# Side chains at a minibinder interface with Major exported protein

A phenylalanine sits partway along a strand of the target, Major exported protein from Pseudomonadota, offering both a backbone for hydrogen bonding and an aromatic ring for packing. A 79-residue minibinder meets this site with a strand and a helix. All structures and binding effects here are computed, and none was measured in an experiment.

Target sequence: MAIYMNFNKLATKGNVTAQGYEDWIEVDSFNFGVGRGITMEAGATSNREASRPSLSEVTFTKRIDAASGGLFKASVTGDEGVPVEIHVVQTGANSVEKYAVYKLENVLISSYSIGASAGGAPQESISLSFAKIEADLNHADKSNKNPKNMRVGYDLTTATPL

Starting binder: GLEKLKARILSEFEEILEDYGIDEEDSAELMSFLEESDDGVFFNQNFNAEEENPNKVQALLKMEQEAMQLAIEEFMASQ

Folding the sequences together gives this model.
Amino acid sequence: MAIYMNFNKLATKGNVTAQGYEDWIEVDSFNFGVGRGITMEAGATSNREASRPSLSEVTFTKRIDAASGGLFKASVTGDEGVPVEIHVVQTGANSVEKYAVYKLENVLISSYSIGASAGGAPQESISLSFAKIEADLNHADKSNKNPKNMRVGYDLTTATPL
Amino acid sequence: GLEKLKARILSEFEEILEDYGIDEEDSAELMSFLEESDDGVFFNQNFNAEEENPNKVQALLKMEQEAMQLAIEEFMASQ
């Protein structure tokens, strides 16, 4: 499996050379939470049953590459949201097949950190806030005979499905 | 409310993990994390590029879909 990111329409380039993903950023992991009532405000629990579904910020990890400087600069100077795409792909001998495509709108980098320990390679951890996310999820049953595509989208500004 | 929704989501996840043939150790780890989390947390998606089991990736995609769909359905029914 591979995870590739297009940050701001390739304004920030990484080192990926895979066909169709040239100059994308290679991502080691990414995660987000799905839930309801993920606000930290006092009294939020009293309204949790009425709360809209929500997603946490996206957090991803990467090794230092050509994109590191640009992402750090965006984290300290960025004041306008940018588009971001994240592709989860199955890499094979003949083609790159997509498990999922996540499209994030109005992205700001909300945190940027780098850590290393003795004997370990440096790893960067980056959090993304966003106004809107759309996911194209491609899954198949255990037999791989009936592949299915499902589009799931959510607009955080209106808290509605797309 | 949320306790019932979370219980329904966990039930669907058990079925998905079985259908995709996810082994008992991986299934137990995923289910334990969700059972121990707050009732407002329905799913935590985690993709790791080192994952080599395509069935596990497929199950994670289906679980994301189901968690989101069930949460939206219950929200819409409460309006």
């Amino acid at each position: 499996m591979a995870i590739y990111m297009n940050f701001n329409k390739l304004a920030t380039k990484g080192n990926v050379t895979a066909q169709g993903y040239e100059d994308w950023i290679e991502v080691d992991s990414f995660n987000f939470g799905v839930g309801r009532g993920i606000t930290m405000e006092a009294g939020a629990t009293s309204n949790r049953e009425a709360s809209r579904p929500s997603l946490s910020e996206v957090t991803f990890t990467k090794r230092i590459d050509a994109a590191s400087g640009g992402l750090f600069k965006a984290s300290v100077t960025g004041d306008e949201g940018v588009p971001v795409e994240i592709h989860v792909v199955q890499t094979g001998a003949n083609s790159v097949e997509k498990y999922a495509v996540y499209k994030l709108e109005n992205v700001l980098i909300s945190s940027y950190s780098i850590g290393a320990s003795a004997g370990g390679a440096p790893q960067e951890s980056i959090s993304l806030s966003f106004a809107k996310i759309e996911a194209d999820l491609n899954h198949a049953d255990k037999s791989n005979k009936n592949p299915k595509n499902m589009r799931v989208g959510y607009d955080l500004t209106t808290a509605t499905p797309l | 409310g949320l306790e019932k929704l979370k219980a329904r989501i966990l039930s669907e996840f058990e079925e998905i993990l079985e259908d995709y043939g996810i082994d008992e150790e991986d299934s137990a780890e995923l289910m334990s994390f969700l059972e121990e989390s707050d009732d407002g947390v329905f799913f935590n998606q985690n993709f790791n590029a080192e994952e080599e089991n395509p069935n596990k990736v497929q199950a994670l995609l289906k679980m994301e879909q189901e968690a989101m769909q069930l949460a939206i359905e219950e929200f819409m029914a409460s309006q």

Every mutation is in the binder. Each mutant is compared with the parent sequence, meaning the best design up to that point.

## L61S

What happens when serine replaces leucine in helix 3?

Prediction: L61S is computed to be strongly unfavorable. L61 rests against target Y99 and H139, whereas the mutant cannot be placed reliably on the target. Small, polar serine probably fails to supply the nonpolar surface these rings need.

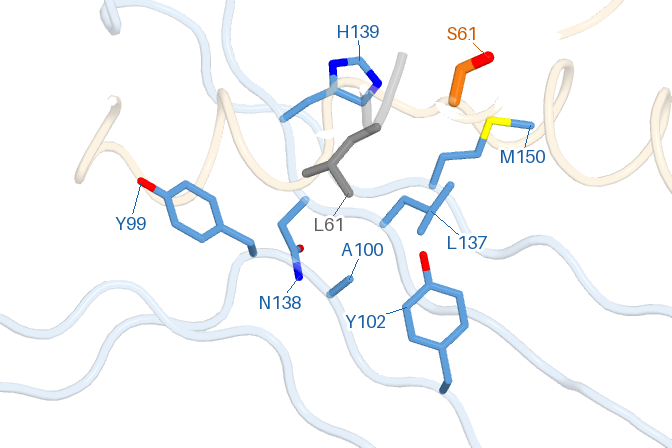
L61S laid onto the parent's pose, with the old side chain gray, the new one orange and target residues, including Y99 and H139, blue. The close-ups each come from a single predicted structure, whose polar contacts are dashed; the text goes by what most predictions agree on, which may be fewer bonds.

## V41T and M68R

How does the binder fare with threonine in strand 2 and arginine in helix 3?

Prediction: Predicted affinity is much lower. M68 packs against target V34 and V152, but R68 only grazes target F32, V34 and I133, and the binder shifts. Position 41 makes marginal contact either way. A charge in a hydrophobic patch is a plausible cause, though neither mutation is tested alone.

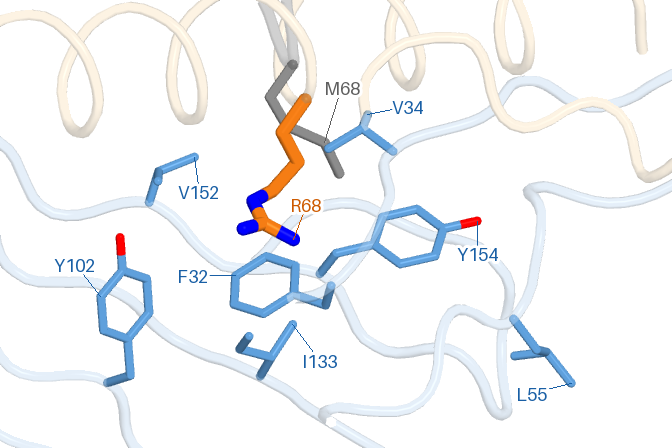
M68R beside target F32, V34, I133 and V152.

## A49L and E64W

What follows from leucine in a loop and tryptophan in helix 3?

Prediction: The pair is predicted to diminish binding greatly. L49 keeps alanine's contacts with target I3 and D28 and adds target A2. W64 spreads across target F32, G33, V34 and L55, trading glutamate's hydrogen bond with target Y102 for one with the F32 backbone. Binder F47 also loses target Y102, suggesting that the added bulk disturbs neighboring packing.

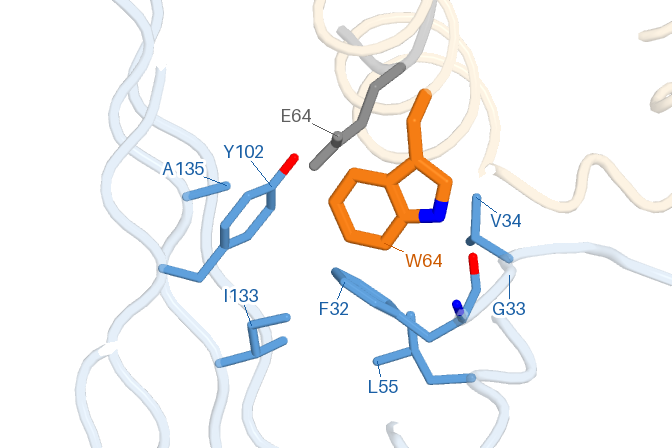
E64W among target F32, V34, L55 and Y102.

## L2F

Does an aromatic ring near the start of helix 1 matter?

Prediction: Predicted affinity is essentially unchanged. Leucine and phenylalanine both lie against target R36. Elsewhere, binder E74 gains a salt bridge to that arginine while binder F42 loses contact with it. The starting binder remains the parent sequence.

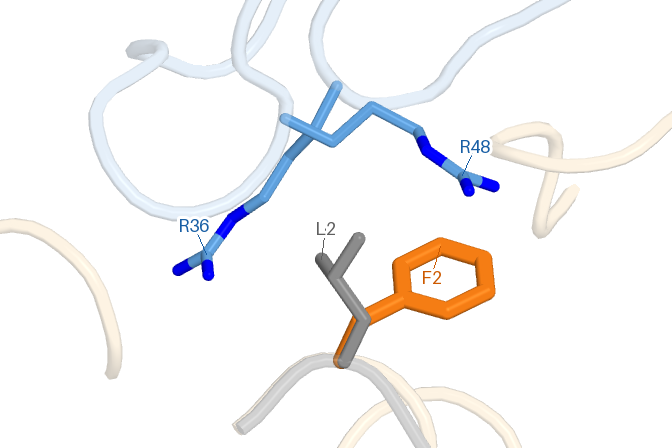
L2F with target R36 and R48.

## V41A and A49I

What comes of a smaller side chain in strand 2 and a larger one in the following loop?

Prediction: This mutant is far inferior by the score. In the parent, V41 skims target V34 and G35, while A49 sits against target I3 and D28. The mutant has no dependable bound structure, so its contacts cannot explain the result.

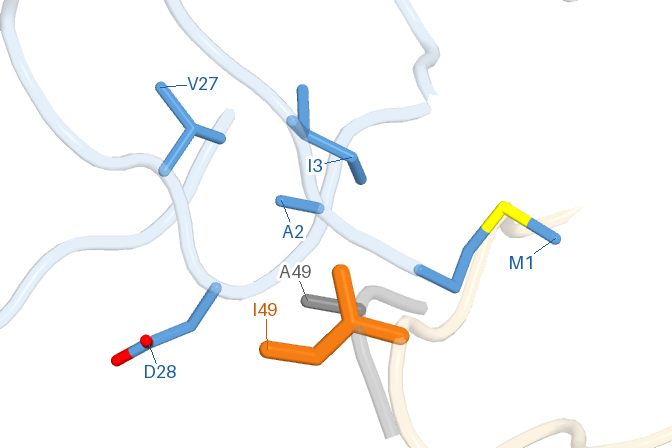
A49I near target M1, I3 and D28.

## N48Y

How does tyrosine compare with asparagine in strand 2?

Prediction: N48Y is predicted to diminish binding sharply. N48 only brushes target M1, I3, D28 and S29, and the mutant's placement is uncertain. A large ring may be hard to accommodate beside the paired strands.

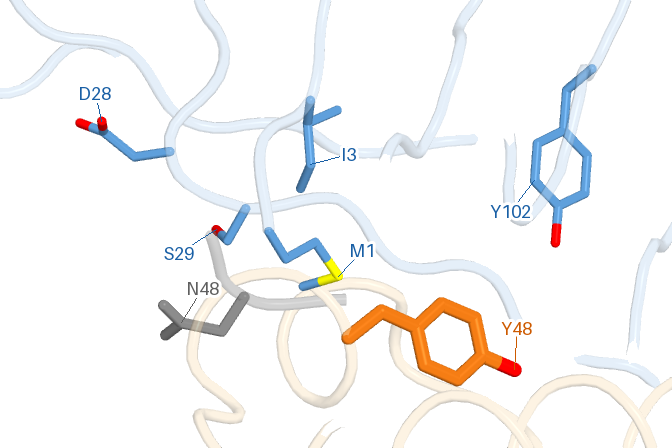
N48Y laid onto the parent's pose near target M1, I3, D28 and S29.

## F75Y

What does adding a hydroxyl to this helix 3 ring do?

Prediction: Predicted affinity is higher. Y75 preserves phenylalanine's packing against the target loop at S51, R52 and P53 and also reaches target A159. Binder N44 gains a hydrogen bond to target N31, although some packing elsewhere is lost. Tyrosine plausibly suits this partly polar loop by keeping the ring and adding a polar tip. F75Y joins the parent sequence.

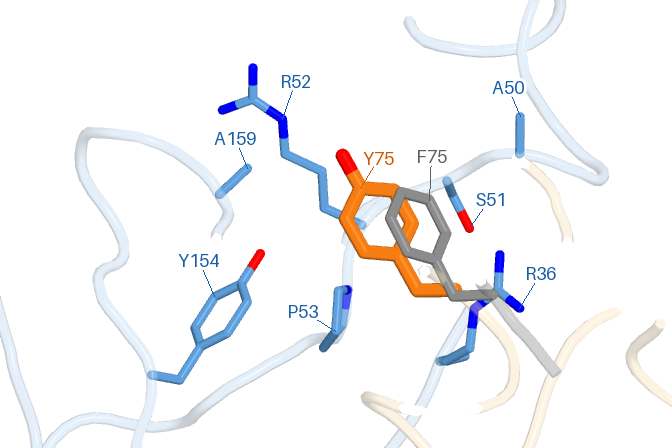
F75Y beside target S51, R52, P53 and A159.

## E15I and K62Y

What if charged residues in helices 1 and 3 become isoleucine and tyrosine?

Prediction: The pair is computed to be about neutral. Position 15 has no lasting target contact in either form. Y62 settles against target L137 and M150, which lysine only skimmed, but the closer contact brings no evident net benefit. Neither mutation is kept.

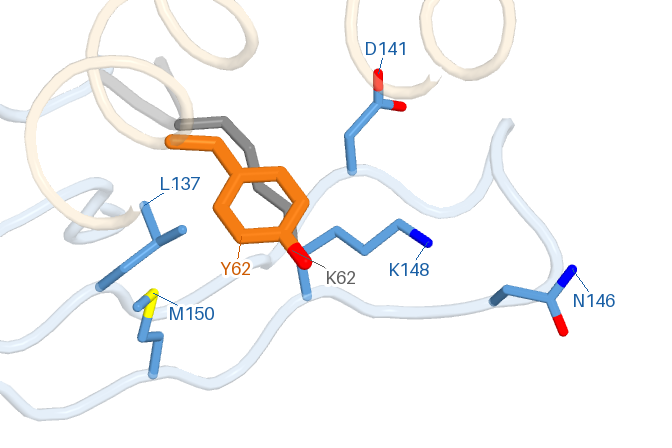
K62Y near target L137, N146 and M150.

## Q45A and Q65M

How does exchanging glutamines for alanine in strand 2 and methionine in helix 3 play out?

Prediction: Together they are predicted to boost binding. A45 retains the backbone hydrogen bonds to target N31 and F32, losing glutamine's side-chain bond to the F32 backbone. M65 gives up a hydrogen bond to the target M150 backbone, keeps packing against target L137, M150 and V152, and extends to target Y102, A135 and D136. Flexible, nonpolar methionine seems well matched to this largely hydrophobic surface, but the credit cannot be divided. Both mutations enter the parent sequence.

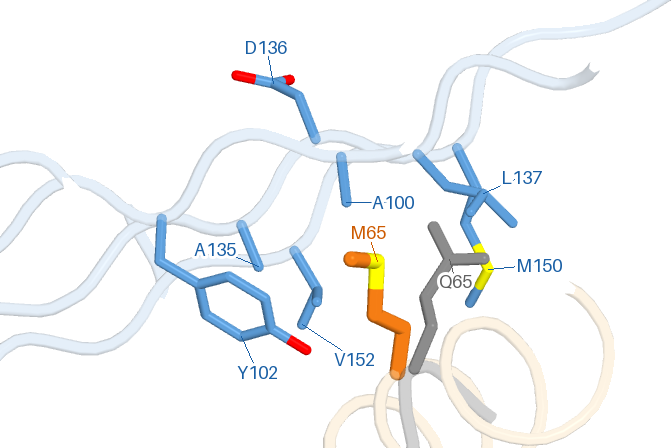
Q65M among target Y102, A135, L137, M150 and V152.

## Y20F and E64Q

What is the effect of removing a hydroxyl in helix 1 and a charge in helix 3?

Prediction: The mutant is level with its parent by the score. F20 loses tyrosine's contact with target H139. Q64 keeps the packing against target F32 and the hydrogen bond to target Y102, and adds a bond to the F32 backbone. The charge may therefore be dispensable, unless the mutations offset each other. The parent sequence stands.

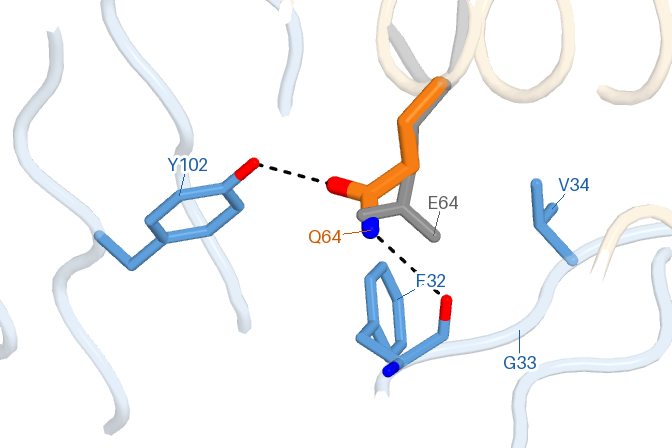
E64Q with target F32, G33, V34 and Y102.

## V41D

How does aspartate perform in place of valine in strand 2?

Prediction: V41D is computed to be highly unfavorable. In the current parent, V41 forms a backbone hydrogen bond with target R36. D41 loses it and only grazes target V34, G35 and R36. Aspartate's weak preference for strands may loosen the pairing, despite the positive charge nearby.

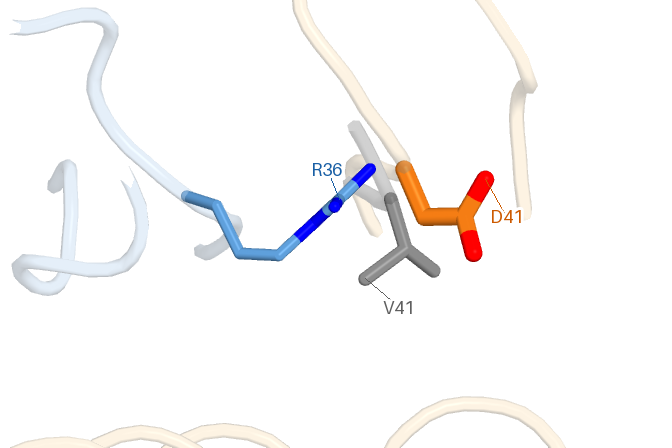
V41D beside target R36.

## N48H and S78T

What do histidine in strand 2 and threonine at the end of helix 3 bring?

Prediction: Predicted affinity stays about the same. H48 rests on target S29, which asparagine only brushed, and position 78 remains in faint contact with target A50. Histidine appears easier to accommodate than the larger tyrosine. Neither mutation is carried forward.

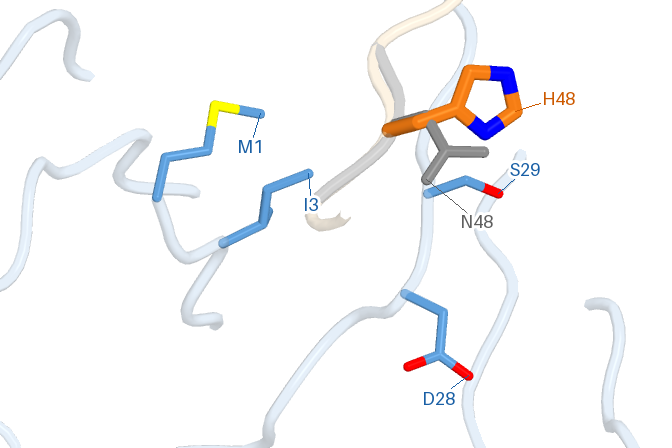
N48H near target M1, I3, D28 and S29.

## M65F and M68F

What happens when these helix 3 methionines both become phenylalanine?

Prediction: The exchange is computed to make little difference. F65 holds target L137, M150 and V152 and adds R151, but no longer reaches target Y102, A135 or D136. F68 retains methionine's contacts with target F32, V34, V152, G153 and Y154 and adds I133. This surface seems to accept different hydrophobic shapes. The parent sequence keeps its methionines.

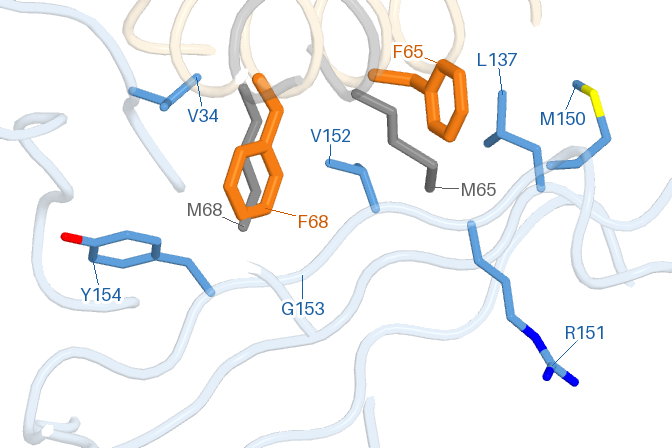
M65F and M68F against target V34, L137, M150, V152 and Y154.

## A49L

What does this loop mutation do on its own?

Prediction: Predicted affinity is lower. L49 keeps the backbone bond to target D28 and the packing against target I3, but exchanges packing against D28 for target M1 and A2. Binder Q58 loses its hydrogen bond to target H139, and binder L61 loses target A100 and L137. The larger residue may unseat the nearby part of helix 3.

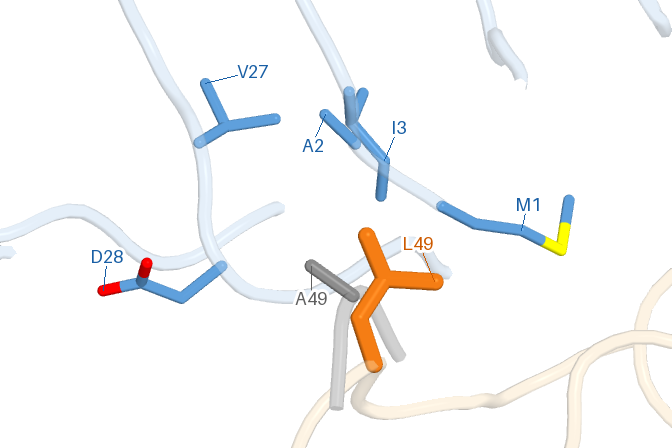
A49L beside target M1, A2, I3 and D28.

## A45W and M76Y

How does the binder respond to tryptophan in strand 2 and tyrosine in helix 3?

Prediction: The mutant is greatly inferior by the score. W45 keeps alanine's backbone bonds and adds packing against target F30, F32 and Y102. Y76 stays against target P161 and bonds to the target A159 backbone. However, binder F42 loses target G33, V34 and S54 while gaining G35. The added bulk may distort the fit of the strand, though neither mutation is isolated.

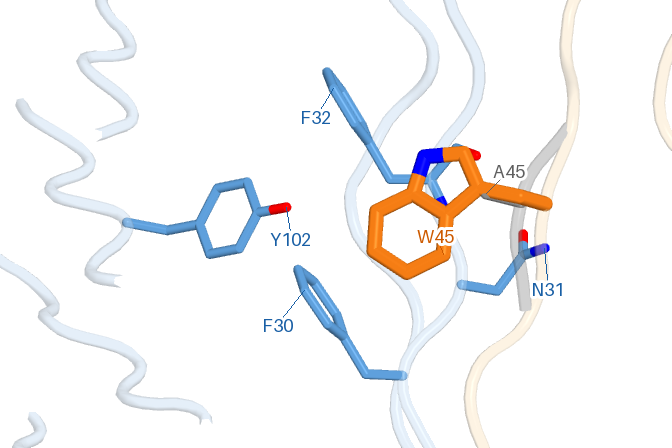
A45W among target F30, N31, F32 and Y102.

## D39E

Does lengthening an acidic loop residue have an effect?

Prediction: Computed binding is much the same. Both side chains make only glancing contact with target R36, G37 and I38, so their length probably matters little. Binder E64 loses its hydrogen bond to target Y102 without an evident penalty. D39E is not kept.

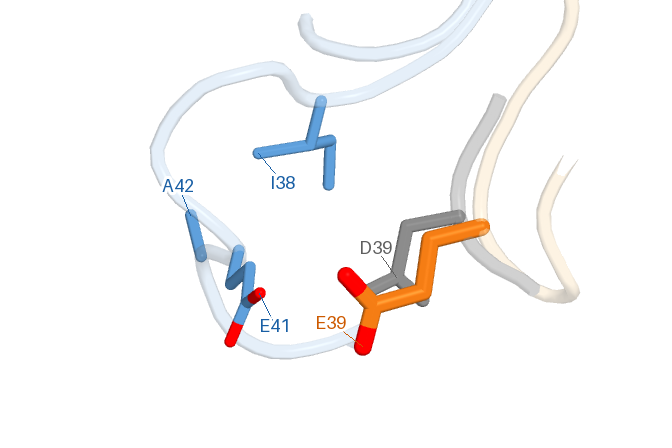
D39E near target I38, E41 and A42.

## The design with Q45A, Q65M and F75Y

The best design in the series carries these three mutations. It is far superior to the starting binder by the score, and its interface is modelled with confidence.

Final sequence: GLEKLKARILSEFEEILEDYGIDEEDSAELMSFLEESDDGVFFNANFNAEEENPNKVQALLKMEMEAMQLAIEEYMASQ

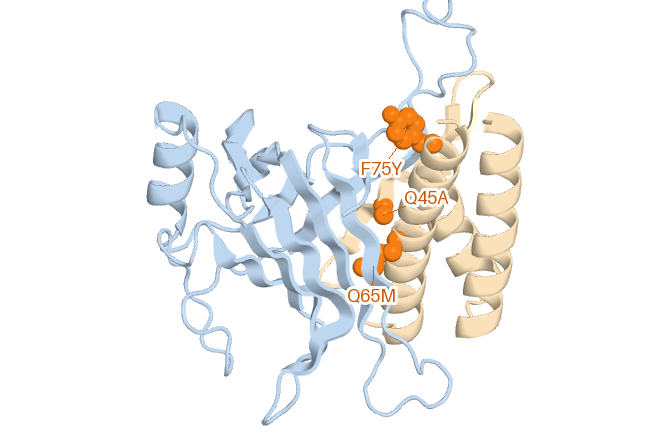
The whole final complex, with the target pale blue, the binder pale orange and the side chains changed by Q45A, Q65M and F75Y as orange spheres.

## What this target wants from a binder

The predictions favor a strand paired with the target's backbone, joining binder V41, F43, A45, F47 and the adjoining A49 to target R36, V34, F32, F30 and D28, respectively. Valine suits position 41, and alanine suits 45 and 49.

Along binder helix 3, they favor hydrophobic side chains: leucine at 61 against target Y99 and Y102, and methionine or phenylalanine at 65 and 68 across target L137, M150, V152 and V34. Binder position 64 accepts glutamate or glutamine, and tyrosine is preferred to phenylalanine at 75, beside target P53.

The predictions argue against serine at binder position 61, aspartate at 41, tyrosine at 48 and leucine at 49. Arginine at 68, isoleucine at 49 and tryptophan at 45 or 64 are also suspect, although each appears only with another mutation. Extra contact alone does not ensure higher predicted affinity, so a larger side chain should be judged by whether the strand pairing and helix packing around it survive.